The target was a bacterial NAD(P)-binding domain-containing protein.

Target sequence: MKIVVIGGSGLIGSKLVNKLREHGHEAIPASPNSGVNTLTGEGLGEVLKGASVVVDVSNSPSFEEAAATNFFTTATRNLLQHEQAAGVRHHVALSVVGTDRLAARRPSDAEETIRGYFRAKLVQEKLIAESSIPYSIVHATQFFEFFKSIADASSDGTTVRLAPVLIQPMAAEDVAAAVGRGAVGAPVNGIVEVGGPQEFRLDEFVRQGLHAHNDPRTVVADVGAGYFGVEVDERTLVPGKDARLGETHFKTWLSQSTVSAIGASR

Starting nanobody, numbered sequentially: EVQLVESGGGVVQPGRSLRLSCAASGFTLSRSNMHWVRQAPGKGLEWIGNIYRGGRTDYNPSLKSLVTISRDDSTNTLYLQMNSLRAEDTAIYYCARLIVIQEAMMYWGKGTLVTVSS

Predicted starting complex, target first:
Amino acid sequence: MKIVVIGGSGLIGSKLVNKLREHGHEAIPASPNSGVNTLTGEGLGEVLKGASVVVDVSNSPSFEEAAATNFFTTATRNLLQHEQAAGVRHHVALSVVGTDRLAARRPSDAEETIRGYFRAKLVQEKLIAESSIPYSIVHATQFFEFFKSIADASSDGTTVRLAPVLIQPMAAEDVAAAVGRGAVGAPVNGIVEVGGPQEFRLDEFVRQGLHAHNDPRTVVADVGAGYFGVEVDERTLVPGKDARLGETHFKTWLSQSTVSAIGASR
Amino acid sequence: EVQLVESGGGVVQPGRSLRLSCAASGFTLSRSNMHWVRQAPGKGLEWIGNIYRGGRTDYNPSLKSLVTISRDDSTNTLYLQMNSLRAEDTAIYYCARLIVIQEAMMYWGKGTLVTVSS
């Protein structure tokens, strides 16, 4: 079947396109690079001709609330409108475990926080759910690929301070597989949660990653650190009991990934 | 509202020095990992370096002797000092804030153009 992947050249999208093609589907990556702009609607009518499924794995270029809300609102409305016109039968979107929990305003928020980004994601999810198009929303946990970025963002250069809350991180390859299974399956008309096979304390997850990369930084558990400026409970970041689990364990992934990380550029 | 506004670009002769500024609002710079990145005409993005929350810096090895990143916490301003400028340093220069939600995201400023020409 023809499956259009919005954000098909990104981390998840490129892996997804490859997986769908390996299973005999006509997977079409769509992005501004290929002449498809979800904000303006340019190229949407043409790329969606004959499409059975649209998968949206695109992301806002900004996590600031107003910009992210504008991106997700505009892009999603344009997508759903063109999908309706083209007779698309399944809209699949990648979103985040804990979006509703992280979106909630808190009295303790002293400055703009990532909660605004999650409010924008919740708007995207509501627009999808309120449309006439059968849908599936995949909530995925944090990706293994970004353990060093978590350290970098939480570091003074020698010490990394992280809240000892639970995380159930997942290989990007397994995220793409879960989204792909959703895309070729029947619409759920709801949320499907996915996560990695292992729960970690966030500090321990990052410590293991840094050790495998010979990074000498010291990781310290700090109950006051929060999650990127947001207070979270022990299980805010982990999926529910019925989550579908990826198979890739972190130590296995680390042994495979250390060679490829050496040559990476932005 | 979060904003990053770069300034200090312009036309400069080879061999000269230039200091770029990045004024931040809506968040505290000293609590963020901040980056400088550039894009030369017709080329991809090139990472220059970063400054951690505690003030330590890391640099692209190819640029390390030519650049210094600093910040002034009292004005919430990030700086990039560039020395011994060459024609190949002609680029748009961006400051960026690192955030990790599910994946790593960079919030970019609007950029400032530096043209090195004789």
């Amino acid at each position: 079947m023809k499956i259009v992947v919005i954000g098909g050249s990104g981390l998840i999208g490129s892996k997804l396109v490859n997986k769908l093609r390996e299973h005999g589907h006509e997977a079409i990556p769509a992005s501004p690079n290929s002449g498809v702009n979800t904000l303006t609607g340019e190229g949407l009518g043409e790329v969606l001709k004959g499409a059975s499924v649209v998968v949206d794995v695109s992301n806002s270029p900004s996590f600031e609330e107003a910009a992210a809300t504008n991106f997700f609102t505009t892009a999603t409305r344009n997508l759903l409108q063109h999908e309706q016109a083209a007779g698309v039968r399944h809209h699949v979107a990648l979103s985040v475990v804990g979006t509703d929990r992280l979106a909630a305003r808190r009295p303790s928020d002293a400055e703009e926080t990532i909660r605004g980004y999650f409010r924008a994601k919740l708007v995207q999810e509501k627009l999808i759910a309120e449309s006439s198009i059968p849908y599936s929303i995949v909530h995925a946990t944090q990706f293994f690929e970004f353990f060093k970025s978590i350290a970098d963002a939480s570091s003074d250069g020698t010490t990394v301070r992280l809240a000892p809350v639970l995380i159930q991180p997942m290989a990007a390859e397994d995220v793409a597989a879960a989204v792909g299974r959703g895309a070729v399956g029947a619409p759920v008309n709801g949320i499907v949660e996915v996560g990695g096979p292992q729960e970690f304390r966030l500090d321990e997850f990052v410590r293991q990653g840094l050790h495998a990369h010979n990074d000498p930084r010291t990781v310290v558990a700090d109950v006051g650190a929060g999650y990127f400026g947001v207070e979270v409970d022990e299980r805010t970041l982990v999926p529910g009991k019925d989550a579908r689990l990826g198979e890739t364990h972190f130590k296995t992934w680390l042994s495979q990934s250390t060679v490829s990380a050496i040559g990476a550029s932005r | 509202e979060v904003q990053l506004v770069e300034s200090g670009g312009g036309v400069v002769q080879p061999g000269r020095s230039l200091r770029l500024s990045c004024a931040a609002s809506g968040f505290t710079l000293s609590r963020s990992n901040m980056h400088w990145v550039r894009q030369a005409p017709g080329k991809g993005l090139e990472w220059i370096g970063n400054i951690y929350r505690g003030g330590r810096t890391d640099y692209n090895p190819s640029l390390k002797s030519l650049v210094t990143i600093s910040r002034d916490d009292s004005t919430n301003t990030l700086y990039l000092q560039m020395n011994s400028l060459r024609a190949e340093d002609t680029a748009i220069y961006y400051c960026a804030r690192l955030i990790v939600i599910q994946e790593a995201m960079m919030y970019w400023g609007k950029g400032t153009l530096v043209t090195v020409s004789s």

All structures and outcomes here came from a structure prediction model rather than from measurement, and real binding may differ.

Round 1 paired p.Thr28Arg in the binder's CDR1 loop with p.Gln102Trp in CDR3. Thr28 had only grazed target Glu111, while Gln102 had hydrogen-bonded to the target backbone at Ser95, Ala140 and Phe143 and rested against Val96 and Phe143. Predicted affinity increased, and this variant became the current lead. Arg28 made no lasting contact, whereas Trp102 gave up the hydrogen bonds and settled among target Leu94, Val96, Phe118 and Phe143. A large aromatic ring plausibly suited this hydrophobic pocket, although neither mutation was tested alone.

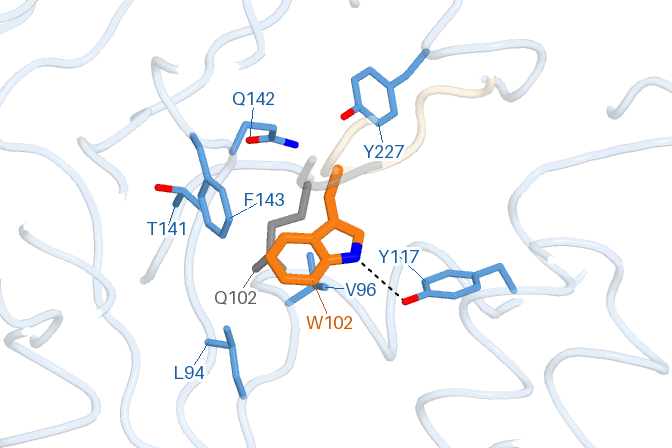
The p.Gln102Trp mutation, with the old side chain in gray, the new one in orange, and target residues including Leu94, Val96 and Phe143 in blue. Throughout, dashed lines are the polar contacts of just the one model drawn; the text goes by what most predictions agree on, which may be fewer bonds.

Round 2 combined p.Arg56Gly in CDR2 with the reversion p.Trp102Gln. Arg56 had hydrogen-bonded to the backbone of target Gly157, and Trp102 had occupied the hydrophobic pocket. Predicted affinity was lower, so the current lead stayed. Gln102 recovered its hydrogen bonds but lost target Leu94 and Phe118, and Gly56 only brushed target Asp156. This fitted a pocket that preferred nonpolar bulk, though removing the arginine may also have mattered.

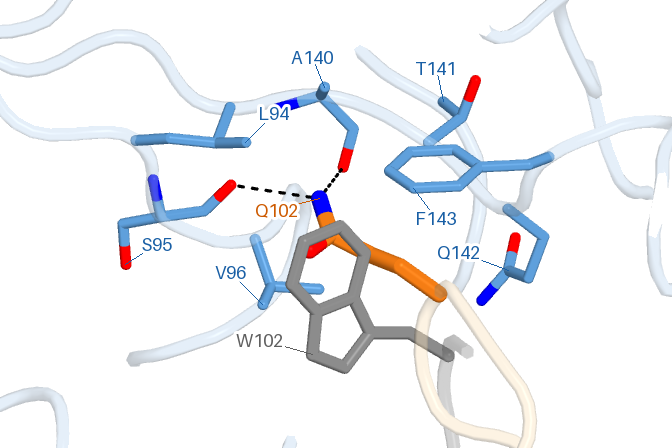
The p.Trp102Gln mutation beside target Leu94, Ser95, Val96, Ala140 and Phe143.

Round 3 made only p.Arg56Lys, again replacing the arginine bonded to target Gly157. The calculation favored it, and it was carried forward. Lys56 lacked that hydrogen bond but lay along target Gly157 and Thr158. The bond therefore seemed dispensable, and the slimmer lysine may have fitted this loop better while keeping the positive charge.

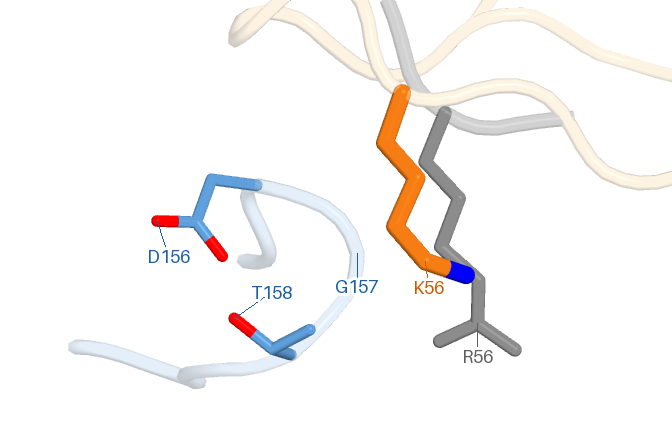
The p.Arg56Lys mutation beside target Asp156, Gly157 and Thr158.

Round 4 introduced p.Tyr52Thr in CDR2 and p.Ile99Val in CDR3. Tyr52 had covered the target loop at Ser155, Asp156 and Gly157, and Ile99 had leaned on target Phe63. Predicted affinity decreased sharply, and neither was kept. The model could not place this binder with confidence, leaving no new contacts to interpret. Both side chains had shrunk, so lost packing was a possible cause.

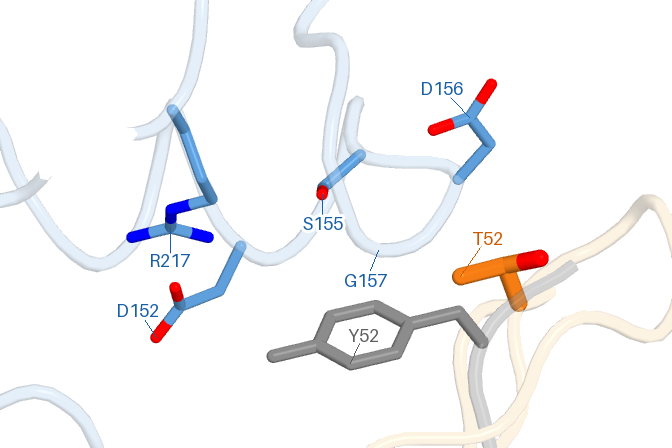
The p.Tyr52Thr mutation with target Asp152, Ser155, Asp156 and Gly157.

Round 5 tried p.Arg31Ser in CDR1 with p.Gly54Pro in CDR2. Arg31 had formed a salt bridge with target Glu111, and Gly54 had lightly touched target Asp156. The pair was strongly disfavored by the calculation and was dropped. No reliable binding arrangement emerged. Serine could not replace the charge, and proline may have forbidden a backbone shape open to glycine, but these effects could not be separated.

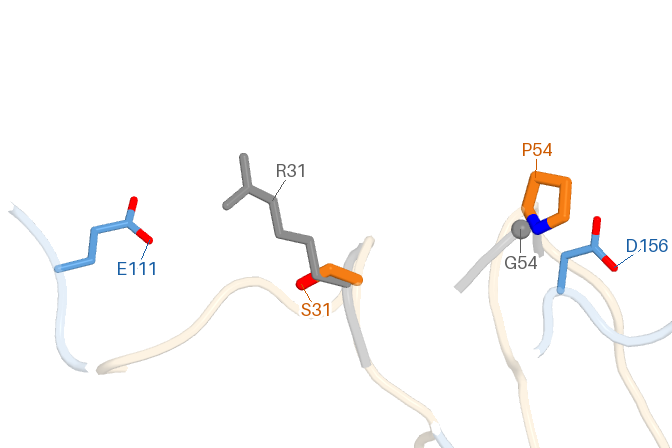
The p.Arg31Ser and p.Gly54Pro variant laid onto the earlier design's pose, near target Glu111 and Asp156.

Round 6 tested p.Ala104Val in CDR3, where alanine had sat against target Phe146. Predicted affinity was essentially unchanged, and the current lead kept alanine. Valine still met Phe146 and also reached target Ser149. There appeared to be room for a slightly larger side chain, but the added contact brought no clear benefit.

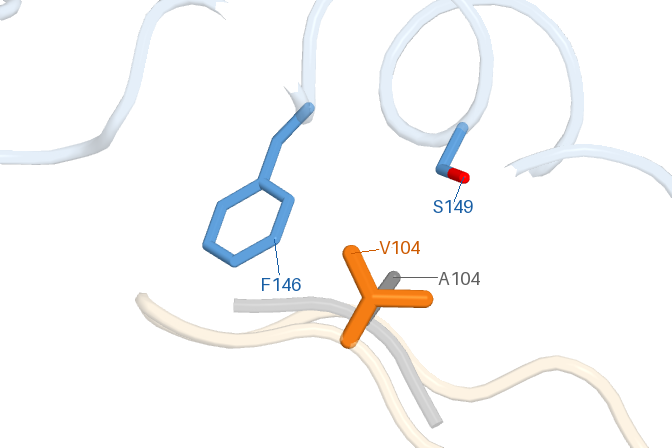
The p.Ala104Val mutation beside target Phe146 and Ser149.

Round 7 made two CDR3 mutations, p.Leu98Pro and p.Tyr107Arg. Leu98 had rested on Asp152 and Ala153 in a target helix, while Tyr107 had scarcely reached target Pro61. Together they were expected to reduce affinity greatly, and the current lead stood. The modelled complex was too uncertain to show contacts. Proline, which restricts the backbone and lacks an amide hydrogen, may have distorted CDR3, though a cost from the arginine could not be excluded.

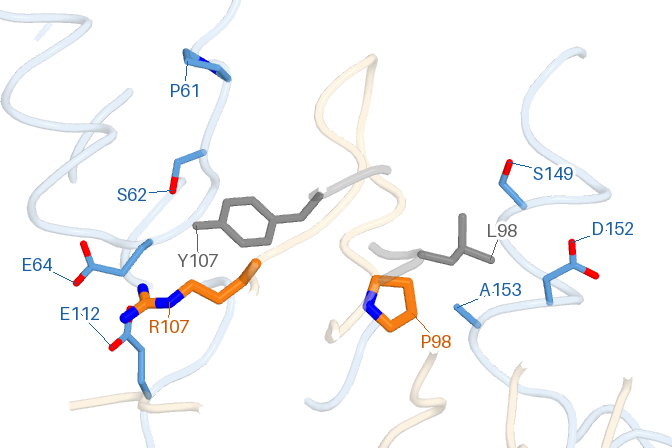
The p.Leu98Pro and p.Tyr107Arg mutations with target residues including Pro61, Asp152 and Ala153.

Round 8 joined p.Asn33Leu in CDR1 to p.Glu103Gly in CDR3. Asn33 had hydrogen-bonded to the backbone of target Asp152, and Glu103 had hydrogen-bonded to target Asn59 while lying against Phe146. Predicted affinity was much lower, and both were discarded. Leu33 still touched Asp152 without the bond, Gly103 only skimmed Phe146, and binder Leu98 lost its contact with Asp152. Losing either polar anchor could have been responsible, as could the flexibility that glycine added.

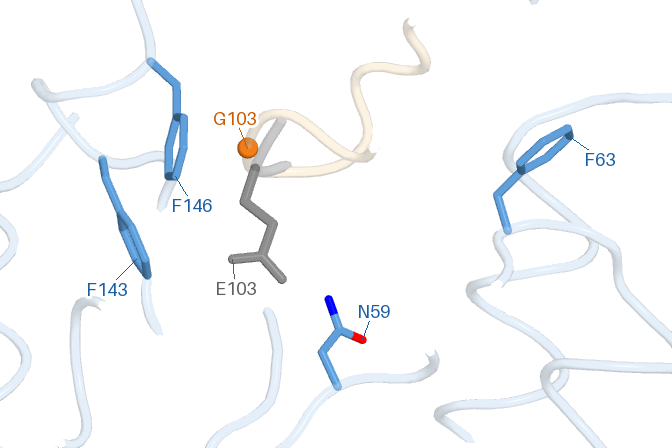
The p.Glu103Gly mutation with target Asn59, Phe63, Phe143 and Phe146.

Round 9 altered CDR2 with p.Tyr52Phe and p.Lys56Pro. Between them, the old residues had covered the target loop from Ser155 to Thr158. The calculation strongly disfavored the variant, which was set aside. Phe52 kept the tyrosine's partners and added target Asp152, while Pro56 touched target Asp156 and Gly157 but no longer Thr158. These modest shifts did not explain so large a decline. The missing hydroxyl or strain from proline might have contributed.

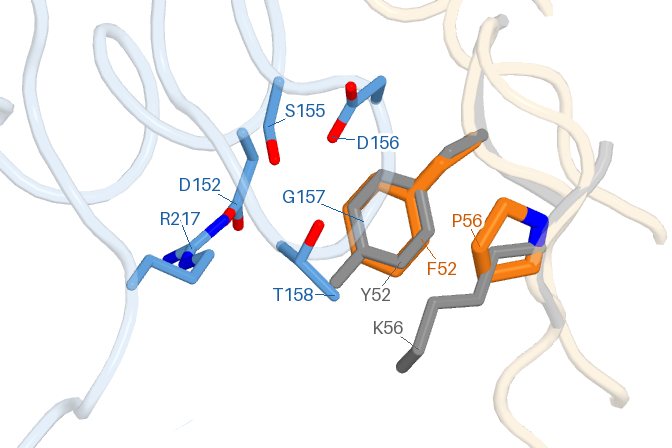
The p.Tyr52Phe and p.Lys56Pro mutations beside target Asp152 and Ser155 through Thr158.

Round 10 made the single CDR3 mutation p.Ile101Asn. Ile101 had nestled among target Phe63, Ile114, Tyr117 and Phe118, with its backbone hydrogen-bonded to target Tyr227. Predicted affinity decreased steeply, so isoleucine stayed. The model found no trustworthy placement for the variant. A polar amide was probably a poor match for this site, where it would have shed water with few hydrogen-bond partners in return.

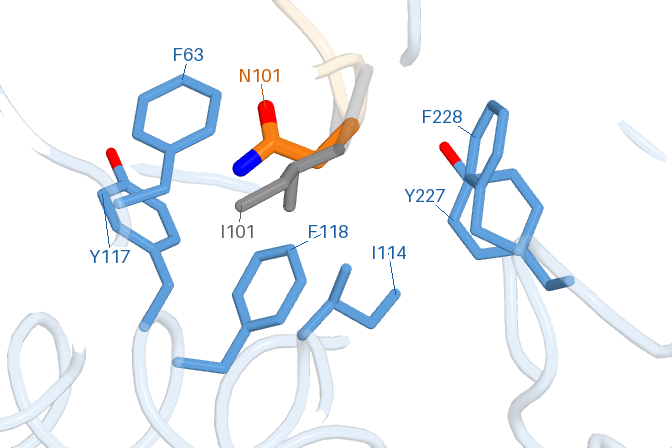
The p.Ile101Asn mutation with target Phe63, Ile114, Tyr117, Phe118 and Tyr227.

Round 11 examined p.Met105Leu in CDR3, where methionine had touched target Pro61 and Phe63. Predicted affinity stayed about level, and the current lead was retained. Leu105 held on to Phe63 but not Pro61, suggesting that another hydrophobic side chain of similar size could serve here.

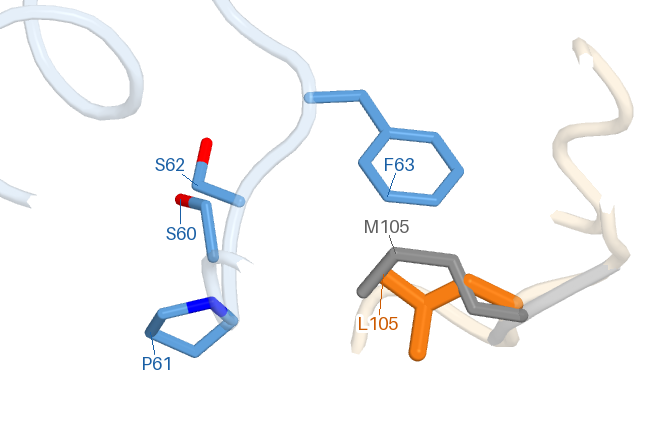
The p.Met105Leu mutation beside target Ser60 through Phe63.

Round 12 repeated p.Met105Leu alongside p.Tyr52Ser. Met105 had contacted target Pro61 and Phe63, and Tyr52 had spanned target Ser155 to Gly157. Predicted affinity was far lower, and the pair was not adopted. The binder's position could not be predicted reliably. Because the leucine alone had been neutral, the likely cause was the serine, which was too small to replace the ring's broad surface.

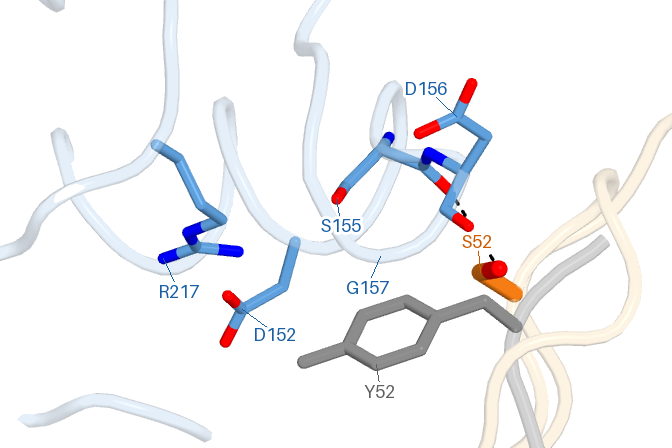
The p.Tyr52Ser mutation with target Asp152, Ser155, Asp156 and Gly157.

Round 13 combined p.Leu98Pro with p.Ile101Val. Leu98 had lain on target Asp152 and Ala153, and Ile101 in the cluster around target Phe63 and Phe118. This variant was expected to reduce affinity substantially and was left behind. Its structure on the target was again uncertain. Both variants carrying Pro98 had now fared badly, which cast suspicion on the proline, although shortening Ile101 could also have loosened the fit.

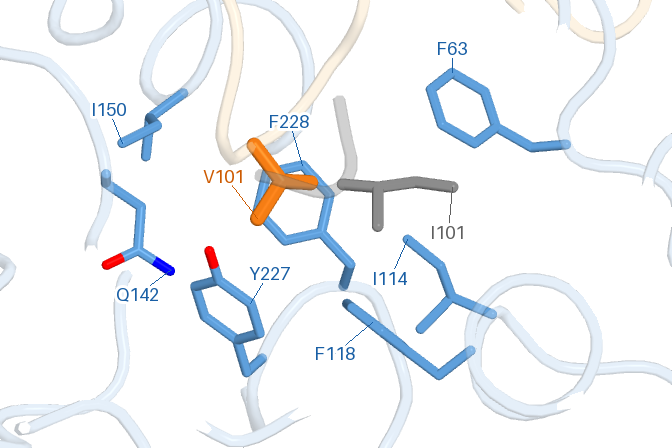
The p.Ile101Val mutation with target residues including Phe63, Ile114, Phe118 and Tyr227.

Round 14 changed neighbors in CDR3 through p.Ile99Gln and p.Val100Tyr. Ile99 had touched target Phe63, and Val100 had met target Ser149, Ile150, Ala153 and Phe228. Predicted affinity was higher, and the variant became the current lead. Gln99 stayed against Phe63, while Tyr100 kept Ile150 and Phe228 and exchanged Ser149 and Ala153 for Phe146. Elsewhere, binder Arg53 gained target Ser154, binder Met105 gained target Ser62, and binder Leu98 lost target Ala153. An aromatic ring reaching both phenylalanines was a plausible reason for the gain, but the credit belonged to the pair.

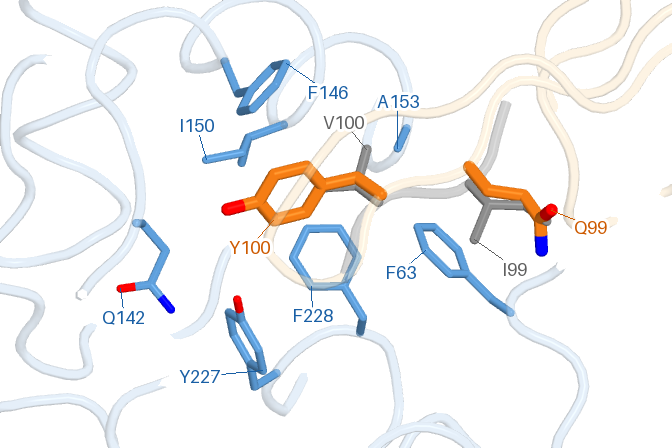
The p.Val100Tyr and p.Ile99Gln mutations with target residues including Phe63, Phe146, Ile150 and Phe228.

That design was the best overall, carrying p.Thr28Arg, p.Arg56Lys, p.Ile99Gln, p.Val100Tyr and p.Gln102Trp. Its predicted affinity was far higher than that of the starting nanobody, and its interface was modelled with confidence.

Final sequence: EVQLVESGGGVVQPGRSLRLSCAASGFRLSRSNMHWVRQAPGKGLEWIGNIYRGGKTDYNPSLKSLVTISRDDSTNTLYLQMNSLRAEDTAIYYCARLQYIWEAMMYWGKGTLVTVSS

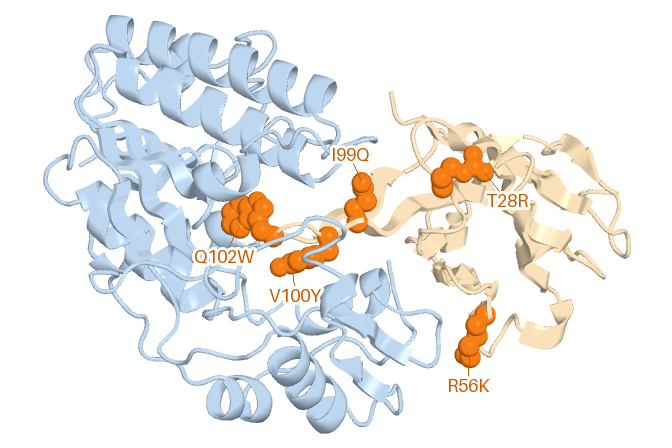
The whole final complex, with the target in pale blue, the binder in pale orange, and side chains that differ from the start as orange spheres.

Against this target, the predictions favored a CDR3 presenting large hydrophobic side chains: Tyr100 against target Phe146, Ile150 and Phe228, Ile101 among target Phe63, Ile114, Tyr117 and Phe118, and Trp102 against target Leu94, Val96 and Phe143. In the final model, Trp102 also hydrogen-bonded to target Tyr117. Around this core, the favored binder laid Tyr52 and Lys56 along the target's Ser155 to Thr158 loop, rested Leu98 on target Asp152, and kept hydrogen bonds from Asn33 and Glu103 to target Asp152 and Asn59, respectively. There was some latitude at binder positions 99, 104 and 105, which accepted glutamine, valine and leucine.

The calculation most clearly disfavored polar asparagine at binder position 101 and, by inference, small side chains at 52. On the weaker evidence of paired mutations, it also argued against proline at 54, 56 or 98, and against removing the charged or hydrogen-bonding side chains at 31, 33 and 103.